# Side-chain chemistry at a minibinder interface with a lipocalin-like protein

A surface rich in carboxylates is costly to cover: each acidic group that loses its water needs a polar partner in return, while neighboring nonpolar groups call for close packing. The target here, a lipocalin-like domain-containing protein, poses this problem to a 92-residue minibinder at a site where aspartates and glutamates lie among aromatic and aliphatic side chains. All structures and binding effects described here are computed predictions, not measurements.

Target sequence: MKDYIGTWRITEMDQWDMDYIDMESPGRIVIDKNGQGKIHFGAVDVEIDCRLESHGGGARLGFSFEGNDECDPVSGRGWALIDGEEMAGHIFFHLGDDSEFKAKRQNKKPLRSAE

Starting binder sequence: SFKNSKFLKTKEGKNLVYLREKIFDKDLPFKGQSRKQSSLIFKALKGFIEKYSLEDFEEFVEEQLKKSKSELFKKRVKFVVKYIIKNKKKNE

Modelled complex:
């Protein structure tokens, strides 16, 4: 899990374009040392609970989430894999849509400075 | 206005009218598509304000709200408008 810790800038989702992803602020995934974190894109703001899980003879980061999409409560699950500075995964909304996502590890500059 | 009618004939404008008239005003059950719907609304409204003034944009939005029978459509438009106006003023 240590290699997953940090801030990851969302660079692509197959369901939405970057204009929507960054509508409110830059889309990102934050994973902390306690295996908790946050996902933001579009009007979605959710907290995540992460743990390593077995998949295809290897490990991947599994997560569940809950929070809001605008004023609507949402929850769901997903998974992520990393290769160096790149992340790829999938997010699944409970009773909702799902999307692949890609992200890049953000340097220590705050994303909020992107105005 | 002529600007509003011209915009509504574009791809983004047609998407907005389709959502308002055929989806939200019909109260169709589109569970799990709220993010897609919001992204299409955002794209249309952002497209308008990129071409026209803030004053024209506010008039356009008011017209779209008045034409809708759906409180959910109005809610999603108002939410998106808040961020579009905030971002427009921040970049000025």
């Amino acid at each position: 899990m240590k290699d997953y810790i940090g801030t990851w800038r969302i660079t692509e989702m197959d369901q939405w374009d970057m204009d929507y992803i960054d509508m409110e602020s830059p889309g990102r995934i934050v994973i902390d040392k306690n295996g908790q974190g946050k996902i933001h894109f579009g009007a979605v703001d959710v907290e995540i609970d992460c743990r390593l899980e077995s998949h295809g003879g290897g490990a991947r980061l599994g997560f569940s989430f809950e929070g809001n999409d605008e004023c609507d409560p949402v929850s769901g699950r997903g998974w992520a894999l990393i290769d160096g500075e790149e992340m790829a995964g999938h997010i699944f909304f409970h009773l909702g849509d799902d999307s692949e996502f890609k992200a890049k590890r953000q340097n220590k500059k705050p994303l909020r400075s992107a105005e | 206005s002529f600007k509003n009618s011209k915009f509504l004939k574009t791809k983004e404008g047609k998407n907005l009218v389709y959502l308002r008239e055929k989806i939200f005003d019909k109260d169709l059950p589109f569970k799990g598509q709220s993010r897609k719907q919001s992204s299409l609304i955002f794209k249309a409204l952002k497209g308008f304000i990129e071409k026209y003034s803030l004053e024209d944009f506010e008039e356009f939005v008011e017209e779209q709200l008045k034409k809708s029978k759906s409180e959910l459509f109005k809610k999603r438009v108002k939410f998106v408008v808040k961020y579009i106006i905030k971002n427009k003023k921040k970049n000025e």

The starting binder meets the target through helix 3, the loop preceding it, and helix 5. Each variant adds one mutation to the current lead, the best design so far, and is compared with it.

## Helices 3 and 5 and the adjoining loop

The predicted binding call for R76K, in helix 5, is a gain. The original arginine forms a salt bridge with target D72, whereas lysine pairs with target E70. Since the charge is unchanged, the benefit may come from how the shorter side chain and its compact amine fit among these acids. R76K is carried forward.

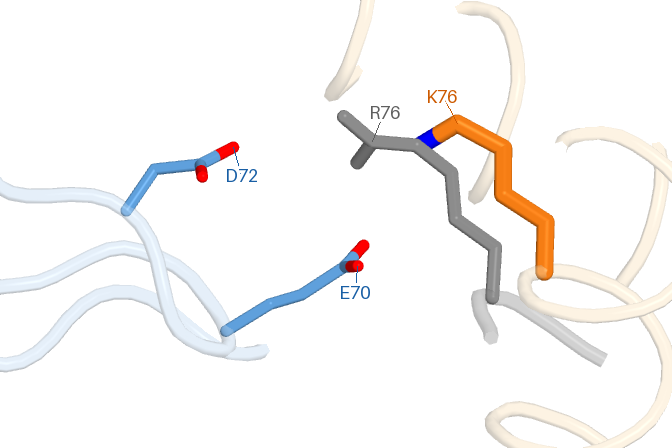
R76K beside target E70 and D72, with the old side chain in gray, the new one in orange and target residues in blue. Each close-up shows one of several predicted models, with close polar atoms joined by dashes; some don't hold up in repeat predictions, and the text doesn't count them.

With F42R in place in helix 3, the binder is predicted to fall far short of the current lead. Phenylalanine rests against target D19, Y20 and M23, and the arginine variant cannot be placed reliably on the target. Despite the nearby acid, this patch probably suits a nonpolar ring better than a flexible cation. F42 stays.

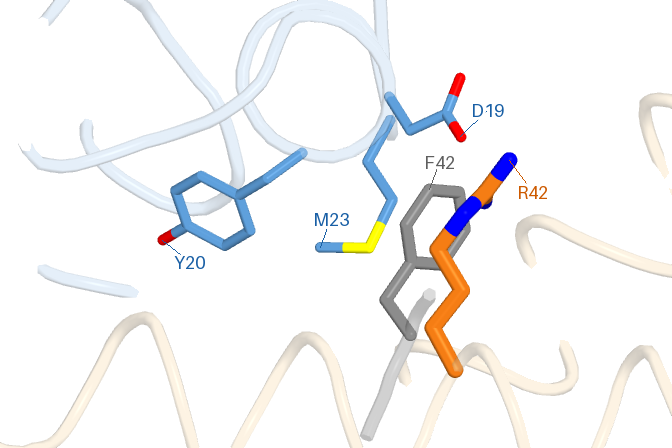
F42R with target D19, Y20 and M23.

It seems from the prediction that the loop variant G32S binds more strongly than the current lead. Glycine makes a backbone-to-backbone hydrogen bond with target D97, while serine only grazes target L95, G96 and D97. However, binder R35 gains a backbone hydrogen bond to D97, so the benefit may be indirect, with the less flexible serine favoring a useful loop shape. G32S joins R76K in the lead.

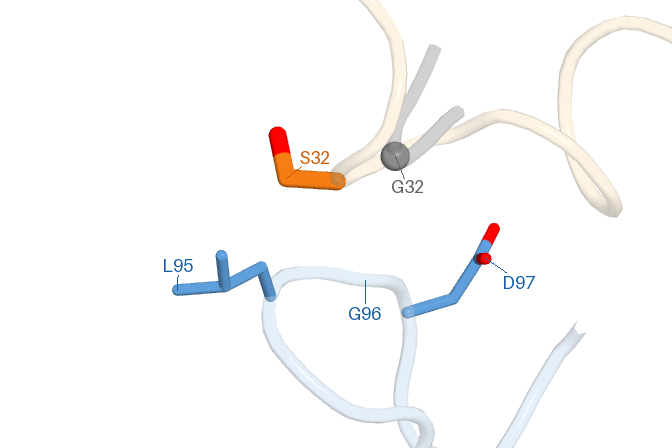
G32S alongside target L95, G96 and D97.

The K46R variant's modelled binding is far poorer than that of the current lead. At this helix 3 position, both residues form a salt bridge with target D19, and arginine also packs against it. Elsewhere, binder K36 loses its hydrogen bond to the backbone of target Q15. The local contacts do not explain so large a loss, and lysine is retained.

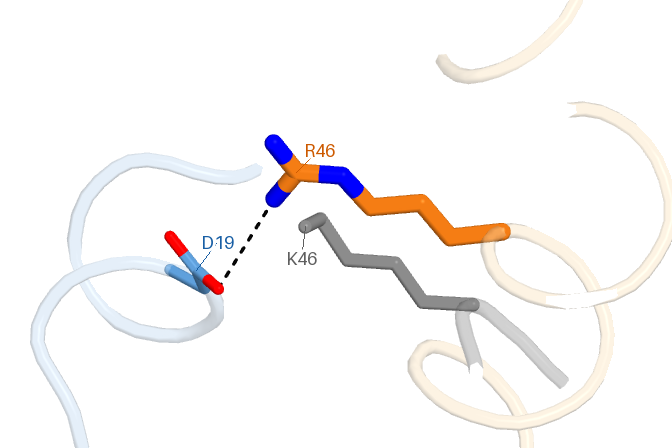
K46R next to target D19.

Following K76V in helix 5, the target is expected to be bound far worse than by the current lead. Lysine supplies a salt bridge to target E70, and with valine no dependable binding arrangement emerges. Lysine and arginine each reach a carboxylate from here, which suggests that the position needs both length and positive charge. The lead keeps K76.

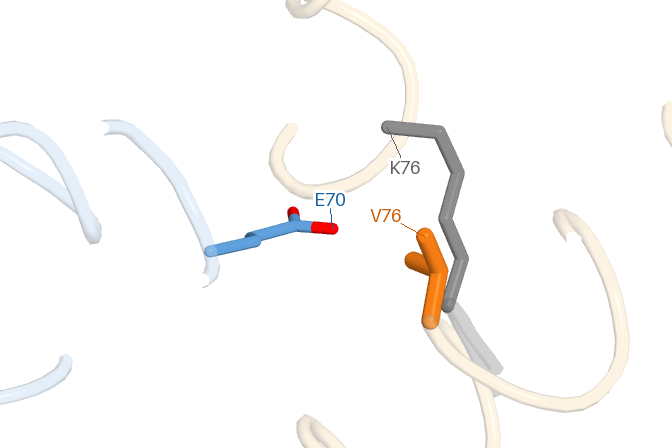
K76V near target E70, with the variant laid onto the earlier design's pose.

The computed binding call for Y83R, also in helix 5, is a large loss. Tyrosine lies against target M23 and E24 and hydrogen-bonds to E24. Arginine forms a salt bridge with E24 but gives up M23, and the binder's loop loses hydrogen bonds to target D97 and Q15. The new charge pair apparently cannot make up for these changes, so Y83 remains.

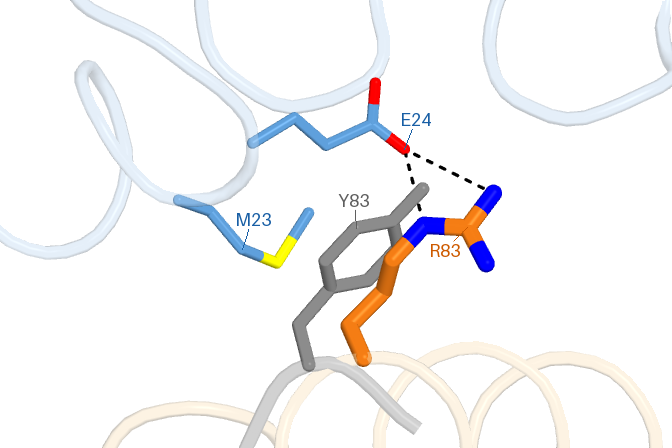
Y83R with target M23 and E24.

With F42M in place in helix 3, the binder underperforms the current lead by a wide predicted margin. Methionine keeps the contact with target M23 but loses those with D19 and Y20, while binder S38 and K76 lose their polar links to target E70. Together with F42R, this suggests that the broad, flat ring matters and that hydrophobicity alone is insufficient. The mutation is dropped.

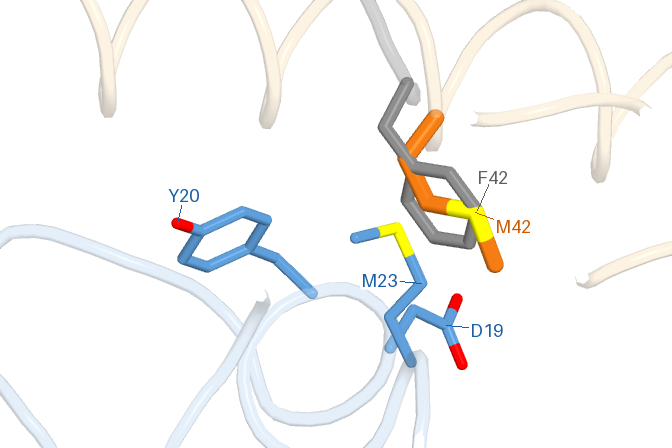
F42M beside target D19, Y20 and M23.

The helix 3 variant S38M seems, in the model, to bind much less strongly than the current lead. Serine hydrogen-bonds to target E70, whereas methionine merely brushes E70 and Y20. The loop also loses hydrogen bonds to target D97 and Q15, and binder Y83 loses contact with target M23. The longer side chain may unsettle its neighbors while adding little packing of its own. S38 is kept.

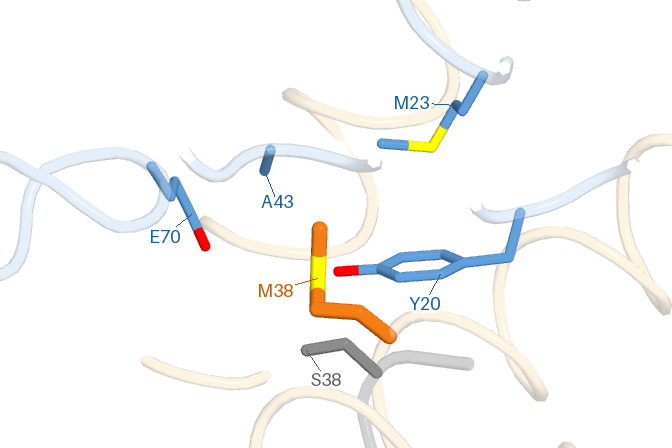
S38M among target Y20, M23, A43 and E70.

## The loop before helix 3

The R35Y variant's predicted binding far outperforms that of the current lead. Arginine at this loop position packs against target W16, V44, F93 and D97 and forms salt bridges with D69 and D97, yet tyrosine has no persistent target contact. Instead, the binder shifts: its Q33 meets target L95, its Q37 hydrogen-bonds to target D97, and its S38 backbone bonds to target D69. Earlier polar links to target Q15 and E70 are lost.

Removing the arginine plausibly lets the loop settle into a better arrangement, so a residue with extensive contacts need not be the best occupant of its position. R35Y is carried forward with G32S/R76K.

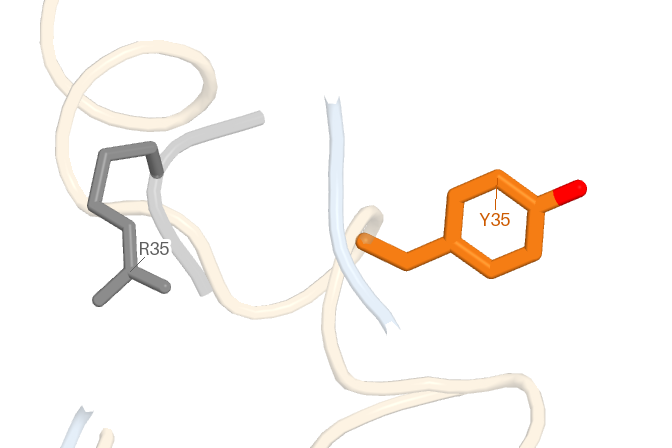
R35Y, with the old binder laid onto the new pose and no target residue close enough to be drawn.

Following Q37Y in the same loop, binding is predicted to be far worse than with the current lead. Glutamine hydrogen-bonds to target W16 and D97, while tyrosine finds no lasting partner. The binder moves, gaining contacts through S32 and S34 but losing others through Q33, S38 and L72. An amide can both accept a bond from an indole and donate one to a carboxylate, which probably suits this spot. Q37 stays.

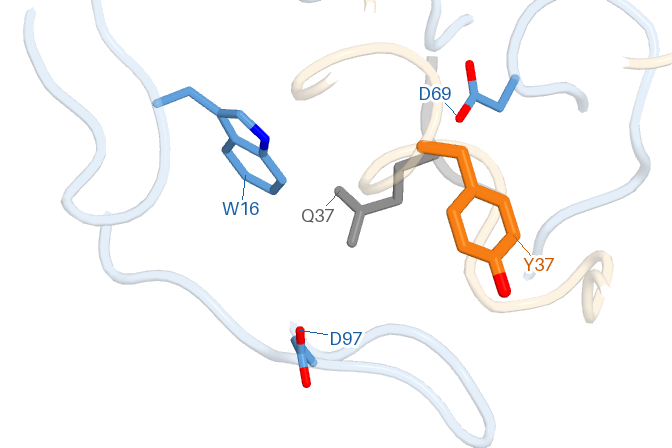
Q37Y with target W16, D69 and D97.

## The helical face and the loop beside it

The predicted binding call for F79H, in helix 5, is a large loss. Phenylalanine spans target M23, E24, A43 and E70. Histidine hydrogen-bonds to E24 and still touches E70, but leaves the nonpolar M23 and A43. The pose shifts and binder Q33, Q37 and S38 lose contacts, suggesting that the phenyl ring helps position the wider interface. F79 is retained.

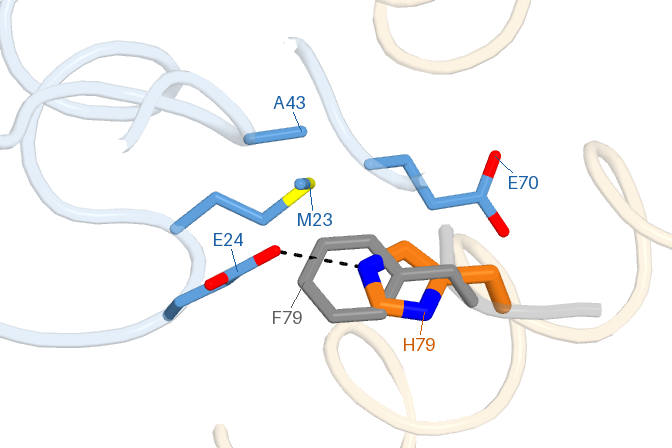
F79H among target M23, E24, A43 and E70.

With Q33W in place in the loop, the binder is expected to perform far below the current lead. Glutamine lies against target L95, and the tryptophan variant has no trustworthy modelled position. The indole may be too bulky here, although there are no reliable new contacts to confirm this. The lead keeps Q33.

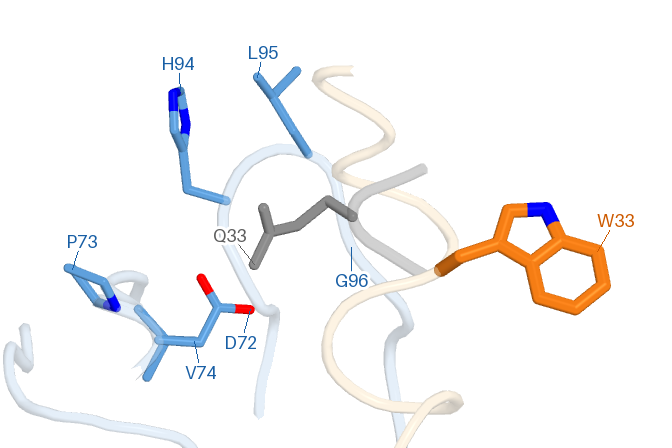
Q33W laid onto the earlier design's pose, near target D72, V74, H94 and L95.

It seems from the model that F79N, in helix 5, binds far less strongly than the current lead. Asparagine touches and hydrogen-bonds to target E70 but loses the ring's contacts with M23, E24 and A43. The binder shifts again, with losses at Q33, Q37 and S38 like those of F79H. Both results suggest that a hydrogen bond is a poor exchange for nonpolar coverage here, and phenylalanine stays.

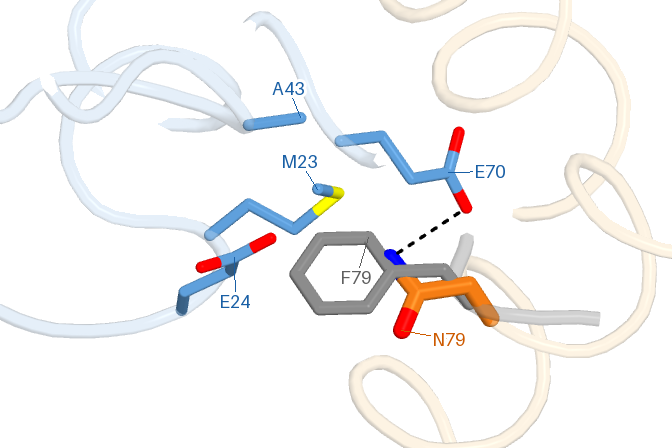
F79N with target M23, E24, A43 and E70.

The S38Y variant's computed binding falls far below that of the current lead. This helix 3 serine now hydrogen-bonds to target D69 through both backbone and side chain, and tyrosine leaves the binder's placement uncertain. Tyrosine holds its hydroxyl much farther from the backbone, so size is a likely difficulty, as with methionine. The mutation is not kept.

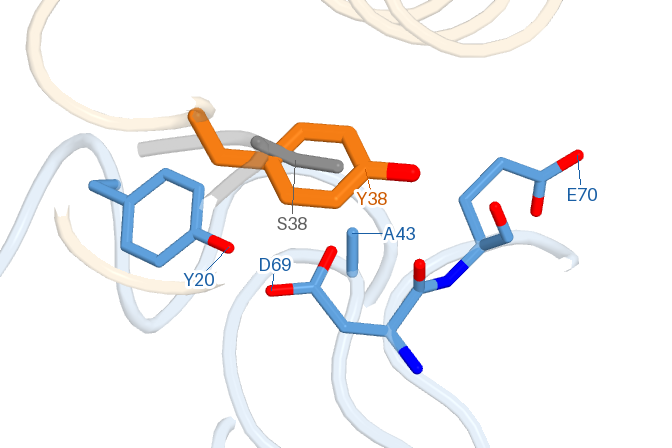
S38Y laid onto the earlier design's pose, with target Y20, A43, D69 and E70.

Following Y83F in helix 5, the target is predicted to be bound much worse than by the current lead. Both rings pack against target M23 and E24, and the tyrosine no longer shows its earlier hydrogen bond to E24. Elsewhere, binder K76 loses its packing against target E70. These contacts do not explain why removing the hydroxyl costs so much. Y83 remains.

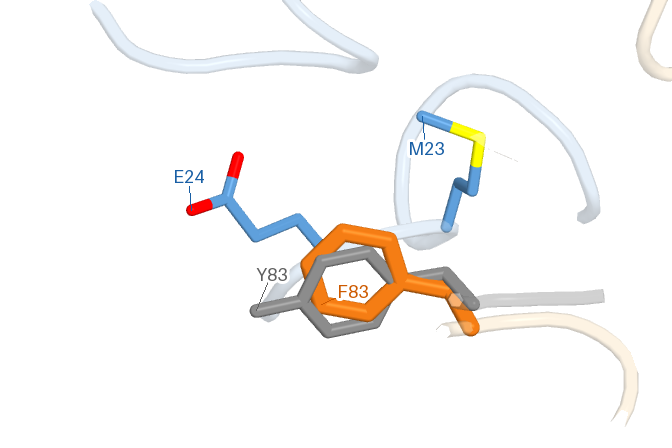
Y83F beside target M23 and E24.

The modelled binding call for the loop mutation K36Y is a gain. Lysine and tyrosine each make only glancing contact with target D72. The difference appears at binder Q33, which trades packing against target L95 for packing against F93 and G96 and a hydrogen bond to the D97 backbone. Tyrosine may therefore act through the shape of the loop. K36Y enters the lead.

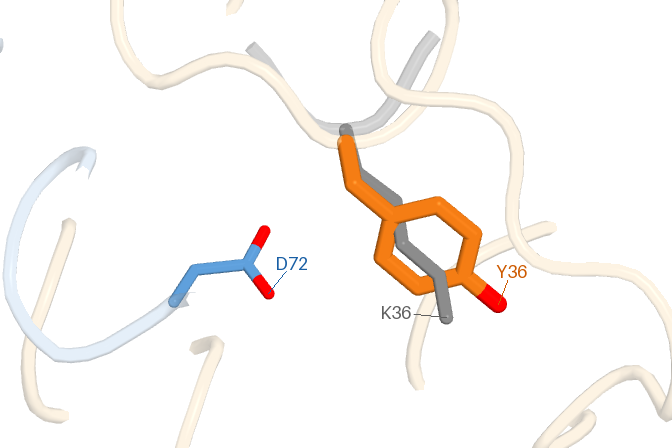
K36Y near target D72.

With S38N in place in helix 3, the binder is predicted to underperform the current lead severely. Serine hydrogen-bonds to target D69, whereas the asparagine variant yields no convincing complex. Asparagine is polar and only modestly larger, so this result, with S38M and S38Y, suggests a tight limit on size or geometry. Serine is retained.

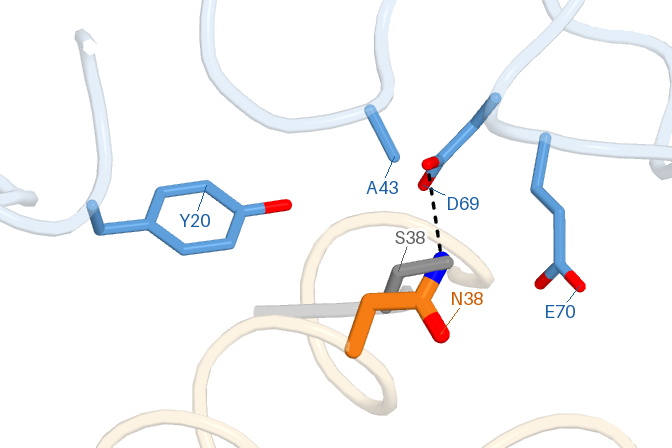
S38N with target Y20, A43, D69 and E70.

## The interface as a whole

The best design overall is G32S/R35Y/K36Y/R76K. It is predicted to bind far better than the starting binder, and its interface is modelled with confidence.

Final binder sequence: SFKNSKFLKTKEGKNLVYLREKIFDKDLPFKSQSYYQSSLIFKALKGFIEKYSLEDFEEFVEEQLKKSKSELFKKKVKFVVKYIIKNKKKNE

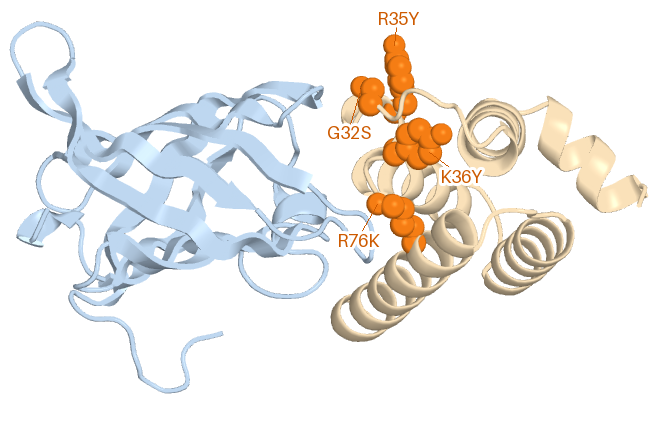
The final complex, with the target in pale blue, the binder in pale orange and side chains that differ from the start as orange spheres.

The predictions favor aromatic packing around target M23. Binder F42 covers it along with target D19 and Y20, binder F79 extends to target A43 and E70, and binder Y83 lies against target E24. For the acids, they favor lysine over arginine at binder positions 46 and 76. In the final complex, K46 pairs with target D19, and K76 with target D69 and D72.

In and beside the loop, they favor polar side chains that fit closely. Binder S32 and Q33 engage the target backbone around L95, binder Q37 links target W16 and D97, and the small binder S38 bonds to target D69. Tyrosines at binder positions 35 and 36 are also favored, probably for their effect on how the loop sits.

The predictions argue against enlarging binder S38, placing bulky aromatics at 33 or 37, putting a short nonpolar residue at 76, or trading ring packing for a charge or hydrogen bond. Even the conservative mutations F42M, K46R and Y83F carry large predicted costs, so exact side-chain shape appears to matter alongside chemical class.